The starting design is an antibody Fv, modelled against a bacterial winged helix-turn-helix domain-containing protein. All structures and binding effects here are computed, not measured.

Target: MHMKTGEMAGEIWQALSSKGPLTLSTLMNETEEDYTVLLMGLGWLLREDKIKVEKKGKAWSISLK

Starting design: VH: QVQLVQSGAEVKKPGSSVKVSCKASGGTSGLSYDSWVRQAPGQGLEWMGWIMREYNVANYAQKFQGRVIITADESSNTAYMELNSLKSEDTAVYYCAKIIRTFFFSGGKLNSNIESIWGQGTMVTVSS VL: DIVLTQTPLSLPVSLGDQASISCRSSQSVVDSFGNTYLHWYLQKPGQSPKLLIYKVSNRASGVPDRFSGSGSGTDFTLKISRVEAEDLGVYFCSQTDKKFRETFGAGTKLELK

The two are predicted to dock like this:
Amino acid sequence: MHMKTGEMAGEIWQALSSKGPLTLSTLMNETEEDYTVLLMGLGWLLREDKIKVEKKGKAWSISLK
Amino acid sequence: QVQLVQSGAEVKKPGSSVKVSCKASGGTSGLSYDSWVRQAPGQGLEWMGWIMREYNVANYAQKFQGRVIITADESSNTAYMELNSLKSEDTAVYYCAKIIRTFFFSGGKLNSNIESIWGQGTMVTVSS
Amino acid sequence: DIVLTQTPLSLPVSLGDQASISCRSSQSVVDSFGNTYLHWYLQKPGQSPKLLIYKVSNRASGVPDRFSGSGSGTDFTLKISRVEAEDLGVYFCSQTDKKFRETFGAGTKLELK
């Protein structure tokens, strides 16, 4: 369980590092993983204070701290 | 408890469009999304798509990709399904359903409870 | 695409009978956390579908304990220990995949013989 969440967290971090900020919609549309794994990976990064999440208009923007 | 009330029955001509509304009363906790399912007379259930309005994400069944648009209005707590280029085989009852997933840990494992709450259905008849 | 095959398509019963309905999936419906998202719905005549069983064996709120679900792998079963008149209607199995997309079996009509 932790391994899949930690692997997803690393993949999200790498995507944000290489592409800059992404919307939650983009992450959900592009992921090959279960949505629950994606959401747990985002939660992991939030808990570790590695990302910030901001609502910009109707979109949720995710970026590295 | 959440309740869903759908808009009334419609009679449409081939080639036209229909937009069915689904108003929710009450709130939810957990992850929720609005799902749309149709049922042709005497037939089974056919999933069309869903929307997670909190995240502005929608997903559509392949069969309906390009013809269906599912939207939501946060201020009125209402979801909408629009089906374009109607044909006689689109004659069906159209249901909205709110799916609620509540996640929890039990025995060191991620688990979920699921609720599924359905509207009363909207008959759409397509005839010339 | 995942296909759900229900058998039988029609199940005539007398009240008080035990009933058993099968759902077979064309592939595994297990998620990354080991949860099996295989569900059962009942649609009574003239009504919307209602969730009976979620994730193989969990009864939805208000569902009597005469309803039970079981199964593993690709084979799943819904059982009704004693059929009551209110149980008549069409039973659908369904599955949700990793992006919450849903498919339904063709349905099993539980009816009086």
């Amino acid at each position: 369980m932790h391994m899949k969440t930690g692997e997803m967290a690393g993949e999200i971090w790498q995507a944000l590092s290489s592409k800059g900020p992404l919307t939650l919609s983009t992450l959900m549309n592009e992921t090959e993983e279960d949505y629950t794994v994606l959401l747990m990976g985002l939660g992991w990064l939030l808990r570790e204070d590695k990302i910030k999440v901001e609502k910009k208009g109707k979109a949720w923007s995710i970026s590295l701290k | 408890q959440v309740q869903l009330v759908q808009s009334g029955a419609e009679v449409k001509k081939p080639g036209s469009s229909v937009k069915v509304s689904c108003k929710a009363s009450g709130g939810t906790s957990g992850l929720s999304y609005d799902s749309w399912v149709r049922q042709a007379p005497g037939q089974g259930l056919e999933w069309m798509g869903w929307i997670m309005r909190e995240y502005n994400v929608a997903n559509y069944a392949q069969k309906f990709q390009g013809r269906v648009i599912i939207t939501a209005d946060e201020s009125s707590n209402t979801a909408y399904m629009e089906l374009n280029s109607l044909k006689s085989e689109d004659t069906a009852v159209y249901y909205c359903a709110k799916i609620i997933r509540t996640f929890f840990f039990s025995g060191g494992k991620l688990n979920s409870n699921i609720e599924s709450i359905w509207g009363q259905g909207t008959m759409v008849t397509v005839s010339s | 695409d995942i296909v759900l095959t229900q058998t039988p398509l029609s199940l005539p019963v007398s009240l008080g009978d035990q009933a058993s309905i099968s759902c077979r999936s064309s592939q595994s419906v297990v998620d990354s956390f080991g949860n099996t998202y295989l569900h059962w719905y009942l649609q009574k005549p003239g009504q919307s579908p209602k969730l009976l069983i979620y994730k193989v064996s969990n009864r939805a709120s208000g569902v009597p304990d005469r309803f039970s679900g079981s199964g593993s792998g690709t084979d799943f079963t819904l059982k009704i220990s004693r059929v009551e008149a209110e149980d008549l209607g069409v039973y659908f199995c369904s599955q949700t995949d990793k992006k919450f997309r849903e498919t339904f079996g063709a349905g099993t009509k539980l009816e009086l013989k």

Binder residues carry VH or VL and are numbered sequentially along each chain, not by an antibody scheme; other residues are the target's. The target's helical Y35 sits among VH W50, VH M52, VL K99 and VL F100. CDR-H2 also covers L24, S25 and M28, while CDR-H3 meets M1, T36 and M40. CDR-L1 lies against K4, D34 and V37, and CDR-L3 hydrogen-bonds to the backbone of T31, E32 and Y35. This design is the first running best.

Would you expect L to V at VH position 31, with K to L at VL position 99, to push affinity up or down? Far down, by prediction. VH L31 rested on the target's L39, while VL K99 lay against Y35 and hydrogen-bonded to the T31 backbone. Valine has less reach and leucine lacks lysine's amine, but the variant has no reliable pose in which to check either explanation.

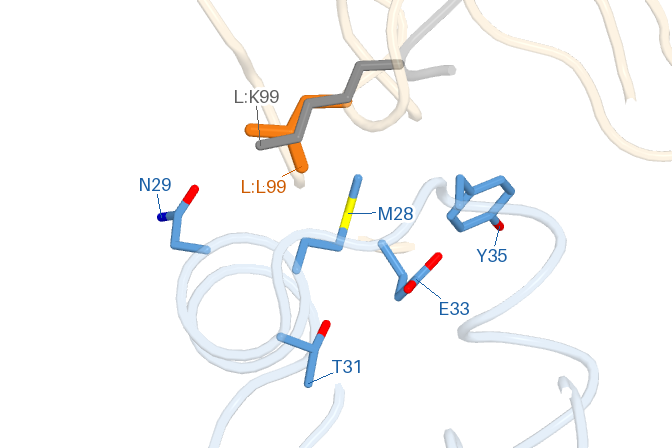
K to L at VL position 99 (old side chain gray, new orange), with target M28, N29, T31, E33 and Y35 in blue. Only one of the repeated predictions is pictured each time, with dashes for its possible hydrogen bonds; the text counts only contacts that most of the models share.

Does Y to G at VH position 55, with F to I at VH position 103, improve predicted binding? No, it makes it worse. Glycine gives up the ring's contact with L24 for a backbone hydrogen bond to S25, and isoleucine moves from T36 to Y35 and L39. The binder shifts, parting VH W50 from Y35 and VH E54 from W60, which suggests that one or both rings helped seat it.

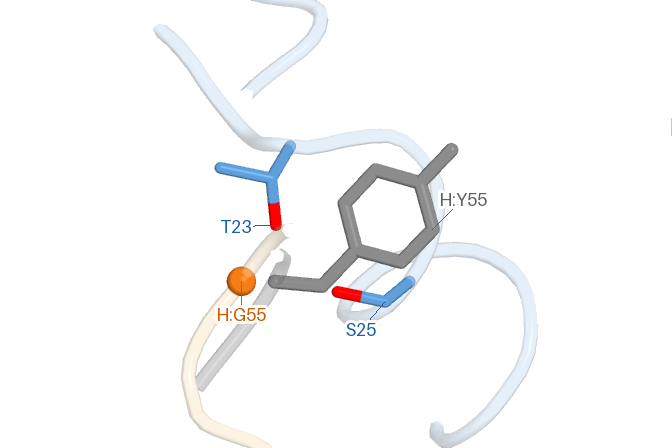
Y to G at VH position 55, the old binder overlaid on the new pose, with target T23 and S25.

In which direction does Y to D at VH position 55, with K to Y at VL position 98, push predicted binding? Steeply downward. The model finds no dependable placement. Aspartate would bring charge to the hydrophobic L24, and tyrosine would put a rigid ring where lysine lay along D34 and bonded to the E32 backbone. Either could be responsible.

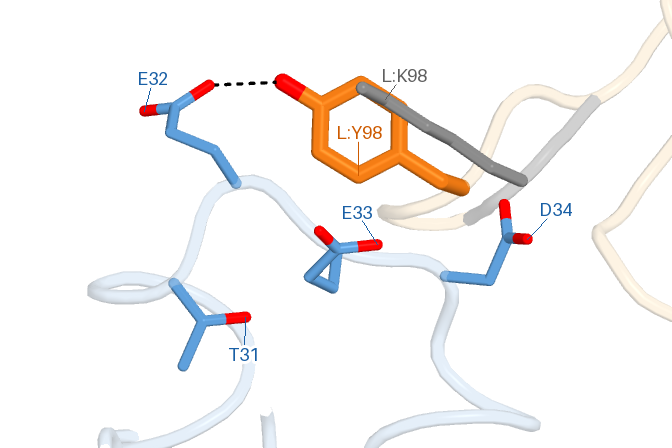
K to Y at VL position 98, with target T31, E32, E33 and D34.

If S to T at VL position 32 and K to R at VL position 98 were the only differences from the running best, would predicted binding remain the same? Yes, roughly. Threonine keeps serine's hydrogen bonds to D34 and adds contact with V37. Arginine trades the E32 backbone bond for a salt bridge to D34, while VL F33 loses M1. Gains and losses may cancel, and the running best stays.

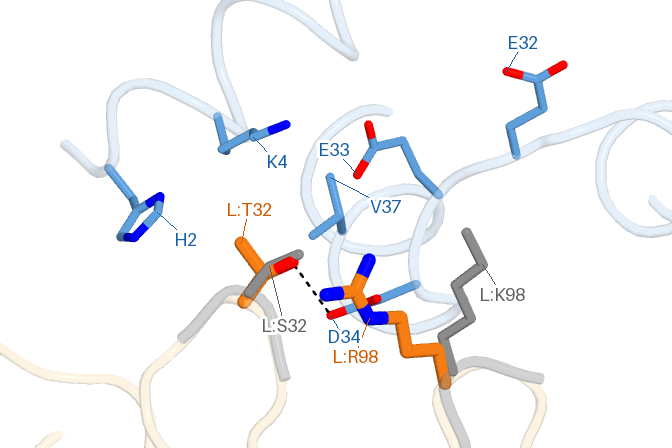
S to T at VL position 32 and K to R at VL position 98, with target H2, K4, E32, E33, D34 and V37.

What verdict describes the predicted effect of L to H at VH position 31 with F to I at VL position 33? Decline. Histidine is a more polar partner for L39, and isoleucine lacks the flat face that covered M1, T36 and V37. With the variant's pose uncertain, these remain possible reasons only.

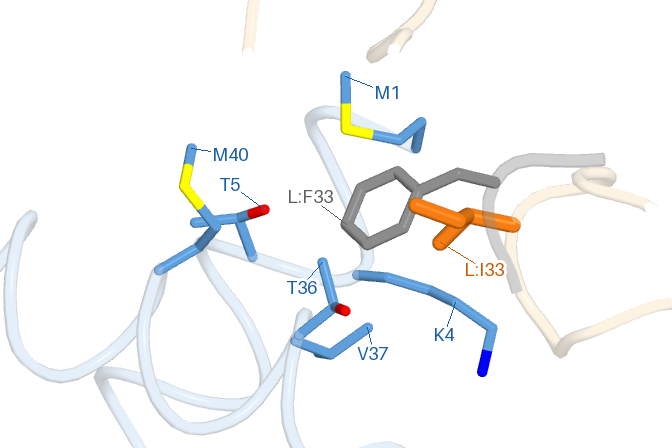
F to I at VL position 33, with target M1, K4, T5, T36, V37 and M40.

Which way does computed binding move with R to I at VH position 53 and Y to F at VH position 55? Upward, and this becomes the running best. Phenylalanine keeps L24 and also meets W60, a hydrophobic pairing that plausibly suits it, although VL F33 loses M1. Neither residue at VH position 53 touches the target steadily, so contacts cannot reveal that swap's share.

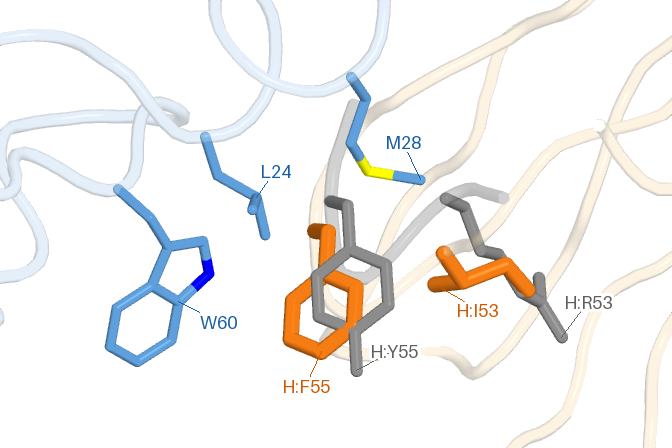
Y to F at VH position 55 and R to I at VH position 53, with target L24, M28 and W60.

What is your guess for F to Y at both VL positions 33 and 100: affinity up or down? Up, the model predicts, and both swaps are carried forward. VL Y33 retains H2, T36 and V37 and hydrogen-bonds to T5; VL Y100 retains Y35 and hydrogen-bonds to T36. Elsewhere, VH L110 gains M40 while VL K99 loses some contact around N29 and T31. Tyrosine seems to suit these sites by preserving the packing while offering a hydroxyl to a nearby threonine.

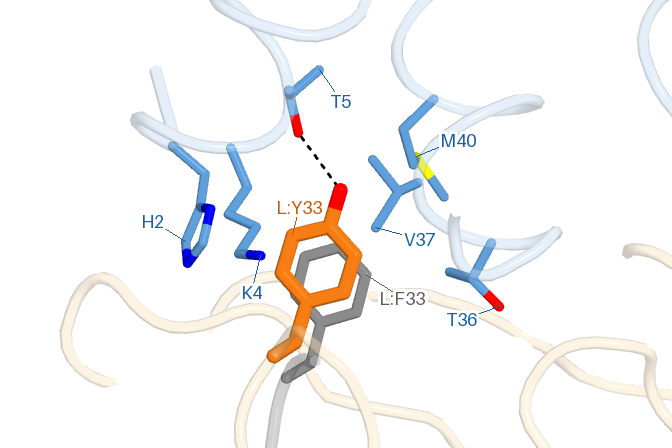
F to Y at VL position 33, with target H2, K4, T5, T36, V37 and M40.

Is predicted binding improved by F to M at VH position 55, S to W at VL position 32 and Y to V at VL position 33? No, it worsens. Methionine keeps L24 but exchanges W60 for L39. Tryptophan spreads from K4 across M1, D34, V37 and M40, while valine holds none of the tyrosine's contacts. The added bulk apparently cannot make up for the rings removed.

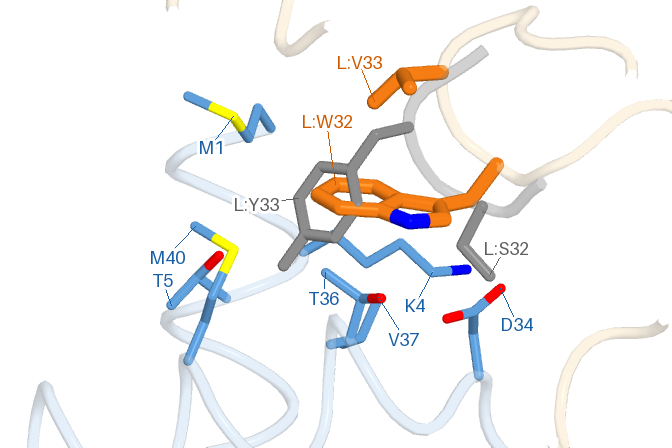
S to W at VL position 32 and Y to V at VL position 33, with target M1, K4, T5, D34, T36, V37 and M40.

Where does F to R at VH position 55, with K to M at VL position 99, push modelled binding? Sharply downward. Arginine touches L24 but not W60. Methionine still lies against Y35 but cannot donate lysine's hydrogen bond to the T31 backbone. Each swap preserves only part of the old role, and their costs cannot be separated.

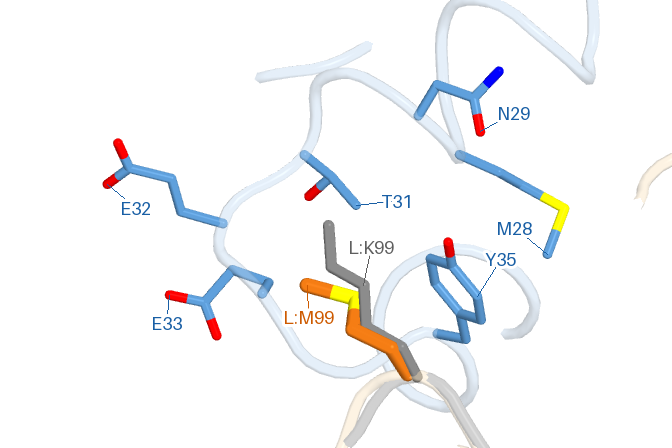
K to M at VL position 99, with target M28, N29, T31, E32, E33 and Y35.

With only G to F at VH position 108 and S to D at VL position 32 changed, would predicted binding hold steady? No, it would decrease. Phenylalanine merely grazes H2, as glycine did. Aspartate forms a salt bridge with K4, which serine only touched, but also sits near the acidic E33 and D34, whose repulsion may outweigh it.

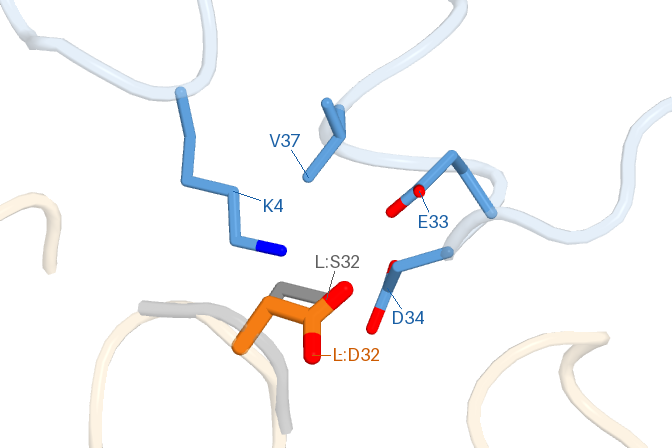
S to D at VL position 32, with target K4, E33, D34 and V37.

What is predicted for S to F at VH position 29 with Y to F at VL positions 33 and 100? Decline. VH position 29 has no stable contact either way. The VL rings keep most of their packing but lose the hydrogen bonds to T5 and T36, while VH N59 lets go of Y35 and VH L110 of M40. This reverses the earlier tyrosine swaps and supports the value of their hydroxyls as a pair.

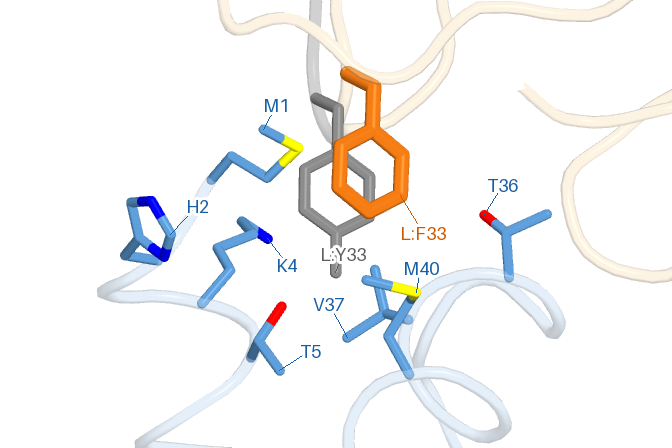
Y to F at VL position 33, with target M1, H2, K4, T5, T36, V37 and M40.

Which direction does predicted binding take with N to R at VH position 59 and Y to R at VL position 100? Far downward, with no trustworthy pose. The asparagine hydrogen-bonded to Y35, and the tyrosine packed against it while bonding to T36. Long, charged side chains probably fit poorly around this aromatic target residue.

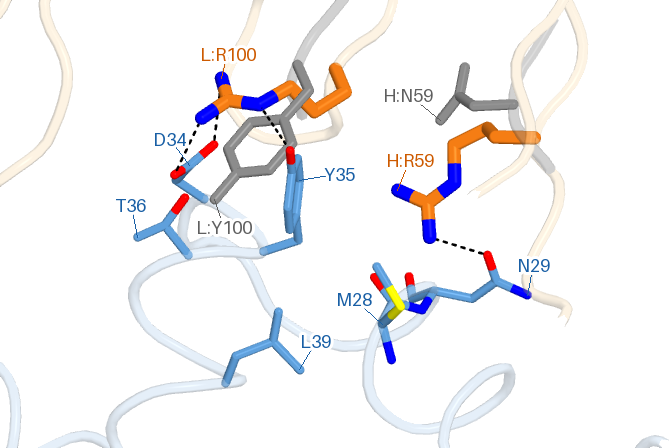
Y to R at VL position 100 and N to R at VH position 59, with target M28, N29, D34, Y35, T36 and L39.

Would you expect affinity to rise or fall with L to N at VH position 110, D to T at VL position 31 and K to R at VL position 98? It is predicted to fall a long way. Asparagine keeps M40 and bonds to T5, threonine replaces a like-charge encounter with D34 by a hydrogen bond, and arginine adds the T31 backbone. However, VH N59 loses Y35, VL Y33 loses T36 and VL K99 loses its T31 bond. The new polar contacts may displace more useful ones, though the contacts hardly explain so large a drop.

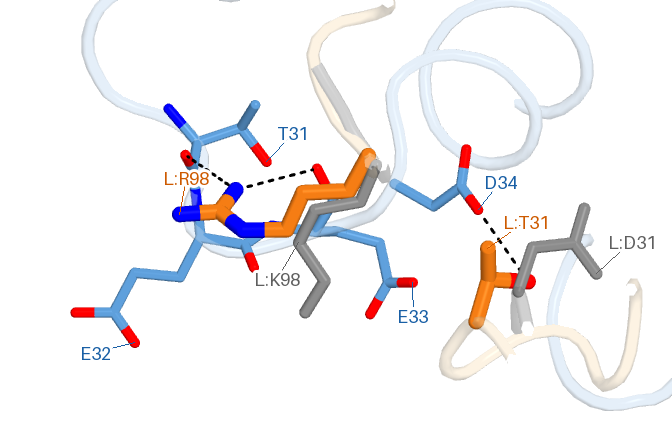
K to R at VL position 98 and D to T at VL position 31, with target T31, E32, E33 and D34.

Do F to Y at VH positions 55 and 103, with Y to F at VL position 33, improve computed binding? No, they weaken it. VH Y55 keeps L24 and W60, and VH Y103 gains a hydrogen bond to T36 but loses M40. VL F33 picks up M1 and forfeits the T5 bond. A hydroxyl added at one site apparently need not repay one removed at another.

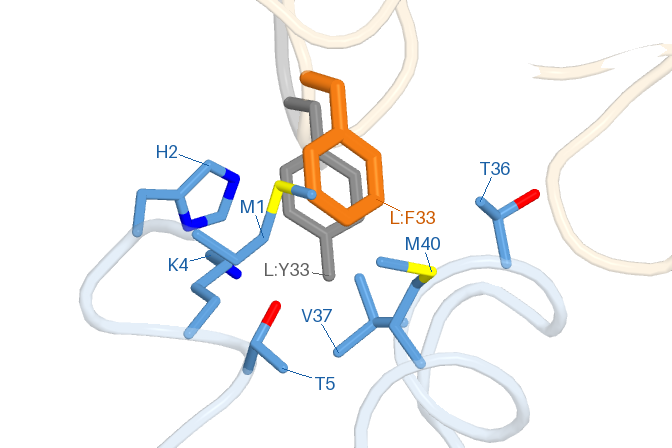
Y to F at VL position 33, with target M1, H2, K4, T5, T36, V37 and M40.

In which direction do F to L at VH position 55, F to R at VH position 105 and Y to F at VL position 100 push predicted binding? Strongly downward. Arginine packs against and bonds to H2, which phenylalanine only brushed. But leucine keeps L24 without W60, VL F100 lacks the T36 bond, and VH N59 releases Y35. These losses probably outweigh the gain at H2.

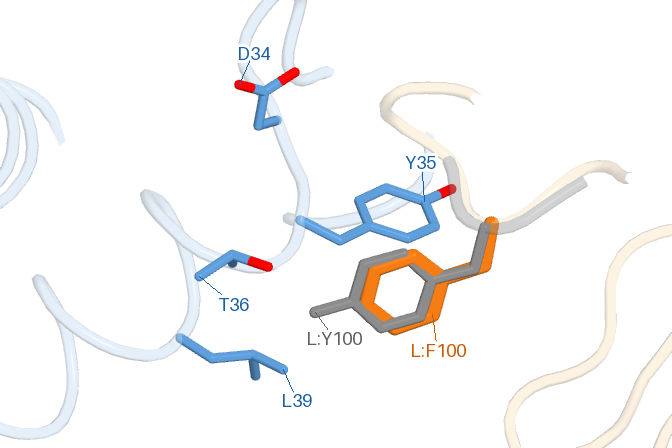
Y to F at VL position 100, with target D34, Y35, T36 and L39.

If F to Y at VH position 55 and L to I at VH position 110 were the only changes, would predicted binding stay the same? Yes, about the same, so neither is kept. Tyrosine covers L24 and W60, and isoleucine still meets M40. Either ring thus seems acceptable at VH position 55, a caution against crediting the earlier gain to phenylalanine alone.

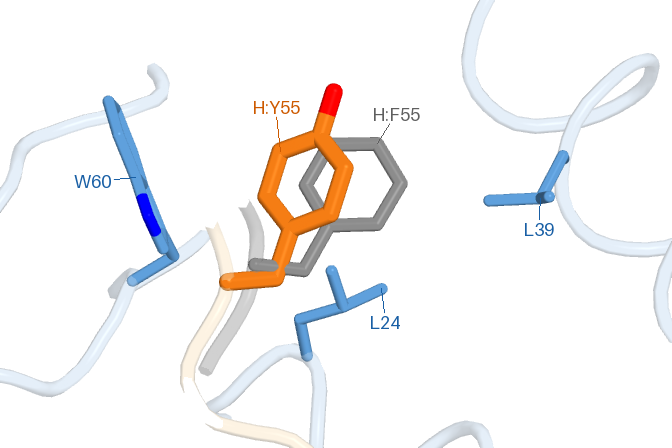
F to Y at VH position 55, with target L24, L39 and W60.

What verdict fits the predicted effect of K to D at VH position 109, Y to Q at VL position 37 and K to I at VL position 98? Improvement, and all are kept. Aspartate just brushes M1, where lysine had no steady contact, and VL position 37 has none before or after. Isoleucine drops the E32 bond but keeps the D34 packing and the backbone pairing with Y35, while VL S32 gains contact with D34. A positive charge therefore looks dispensable at VL position 98, but the contacts do not show which swap helps.

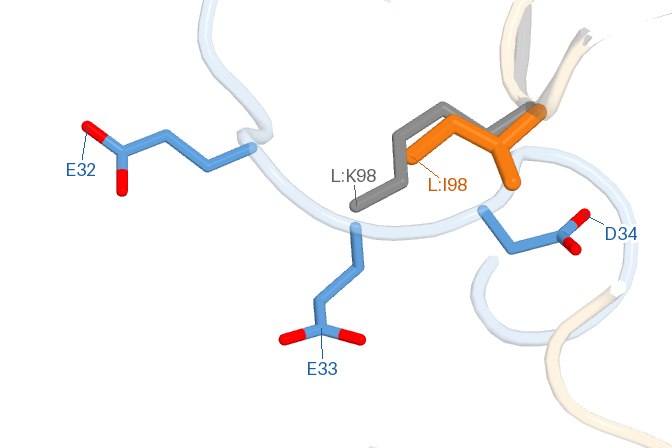
K to I at VL position 98, with target E32, E33 and D34.

This variant is the overall best, with a confidently modelled interface and predicted binding far better than the start's. It carries VH I53, F55 and D109, and VL Y33, Q37, I98 and Y100.

Final design: VH: QVQLVQSGAEVKKPGSSVKVSCKASGGTSGLSYDSWVRQAPGQGLEWMGWIMIEFNVANYAQKFQGRVIITADESSNTAYMELNSLKSEDTAVYYCAKIIRTFFFSGGDLNSNIESIWGQGTMVTVSS VL: DIVLTQTPLSLPVSLGDQASISCRSSQSVVDSYGNTQLHWYLQKPGQSPKLLIYKVSNRASGVPDRFSGSGSGTDFTLKISRVEAEDLGVYFCSQTDIKYRETFGAGTKLELK

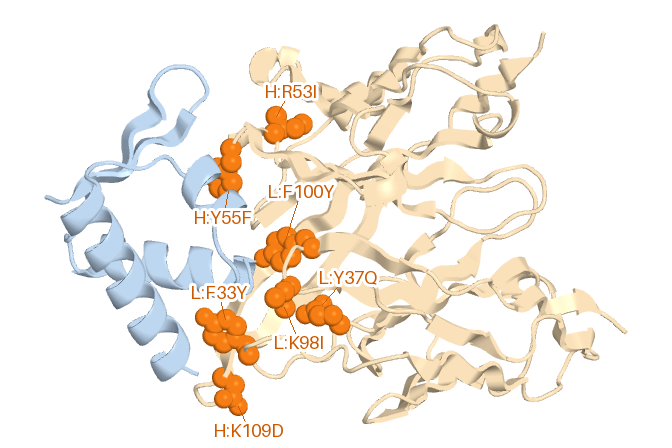
The final complex, target pale blue and binder pale orange, with side chains changed from the start as orange spheres.

The predictions favor a binder built around the target's Y35, enclosing it with VH W50, VL K99 and VL Y100 and pairing with its backbone through VL position 98. They favor tyrosines at VL positions 33 and 100, whose hydroxyls reach T5 and T36, and a lysine at VL position 99 that bonds to the T31 backbone. VH position 55 appears to want an aromatic ring spanning L24 and W60, and VL position 32 a small, neutral hydroxyl side chain beside D34. Hydrophobic side chains at VH positions 31, 52, 57 and 110 cover L39, M28 and M40, with VH F103 against T36.

Because swaps came in groups, what to avoid is also an inference: non-aromatic residues at VH position 55 or VL position 33, purely hydrophobic replacements for VL K99, arginines crowding Y35, further negative charge near E33 and D34, and new polar contacts that cost established ones.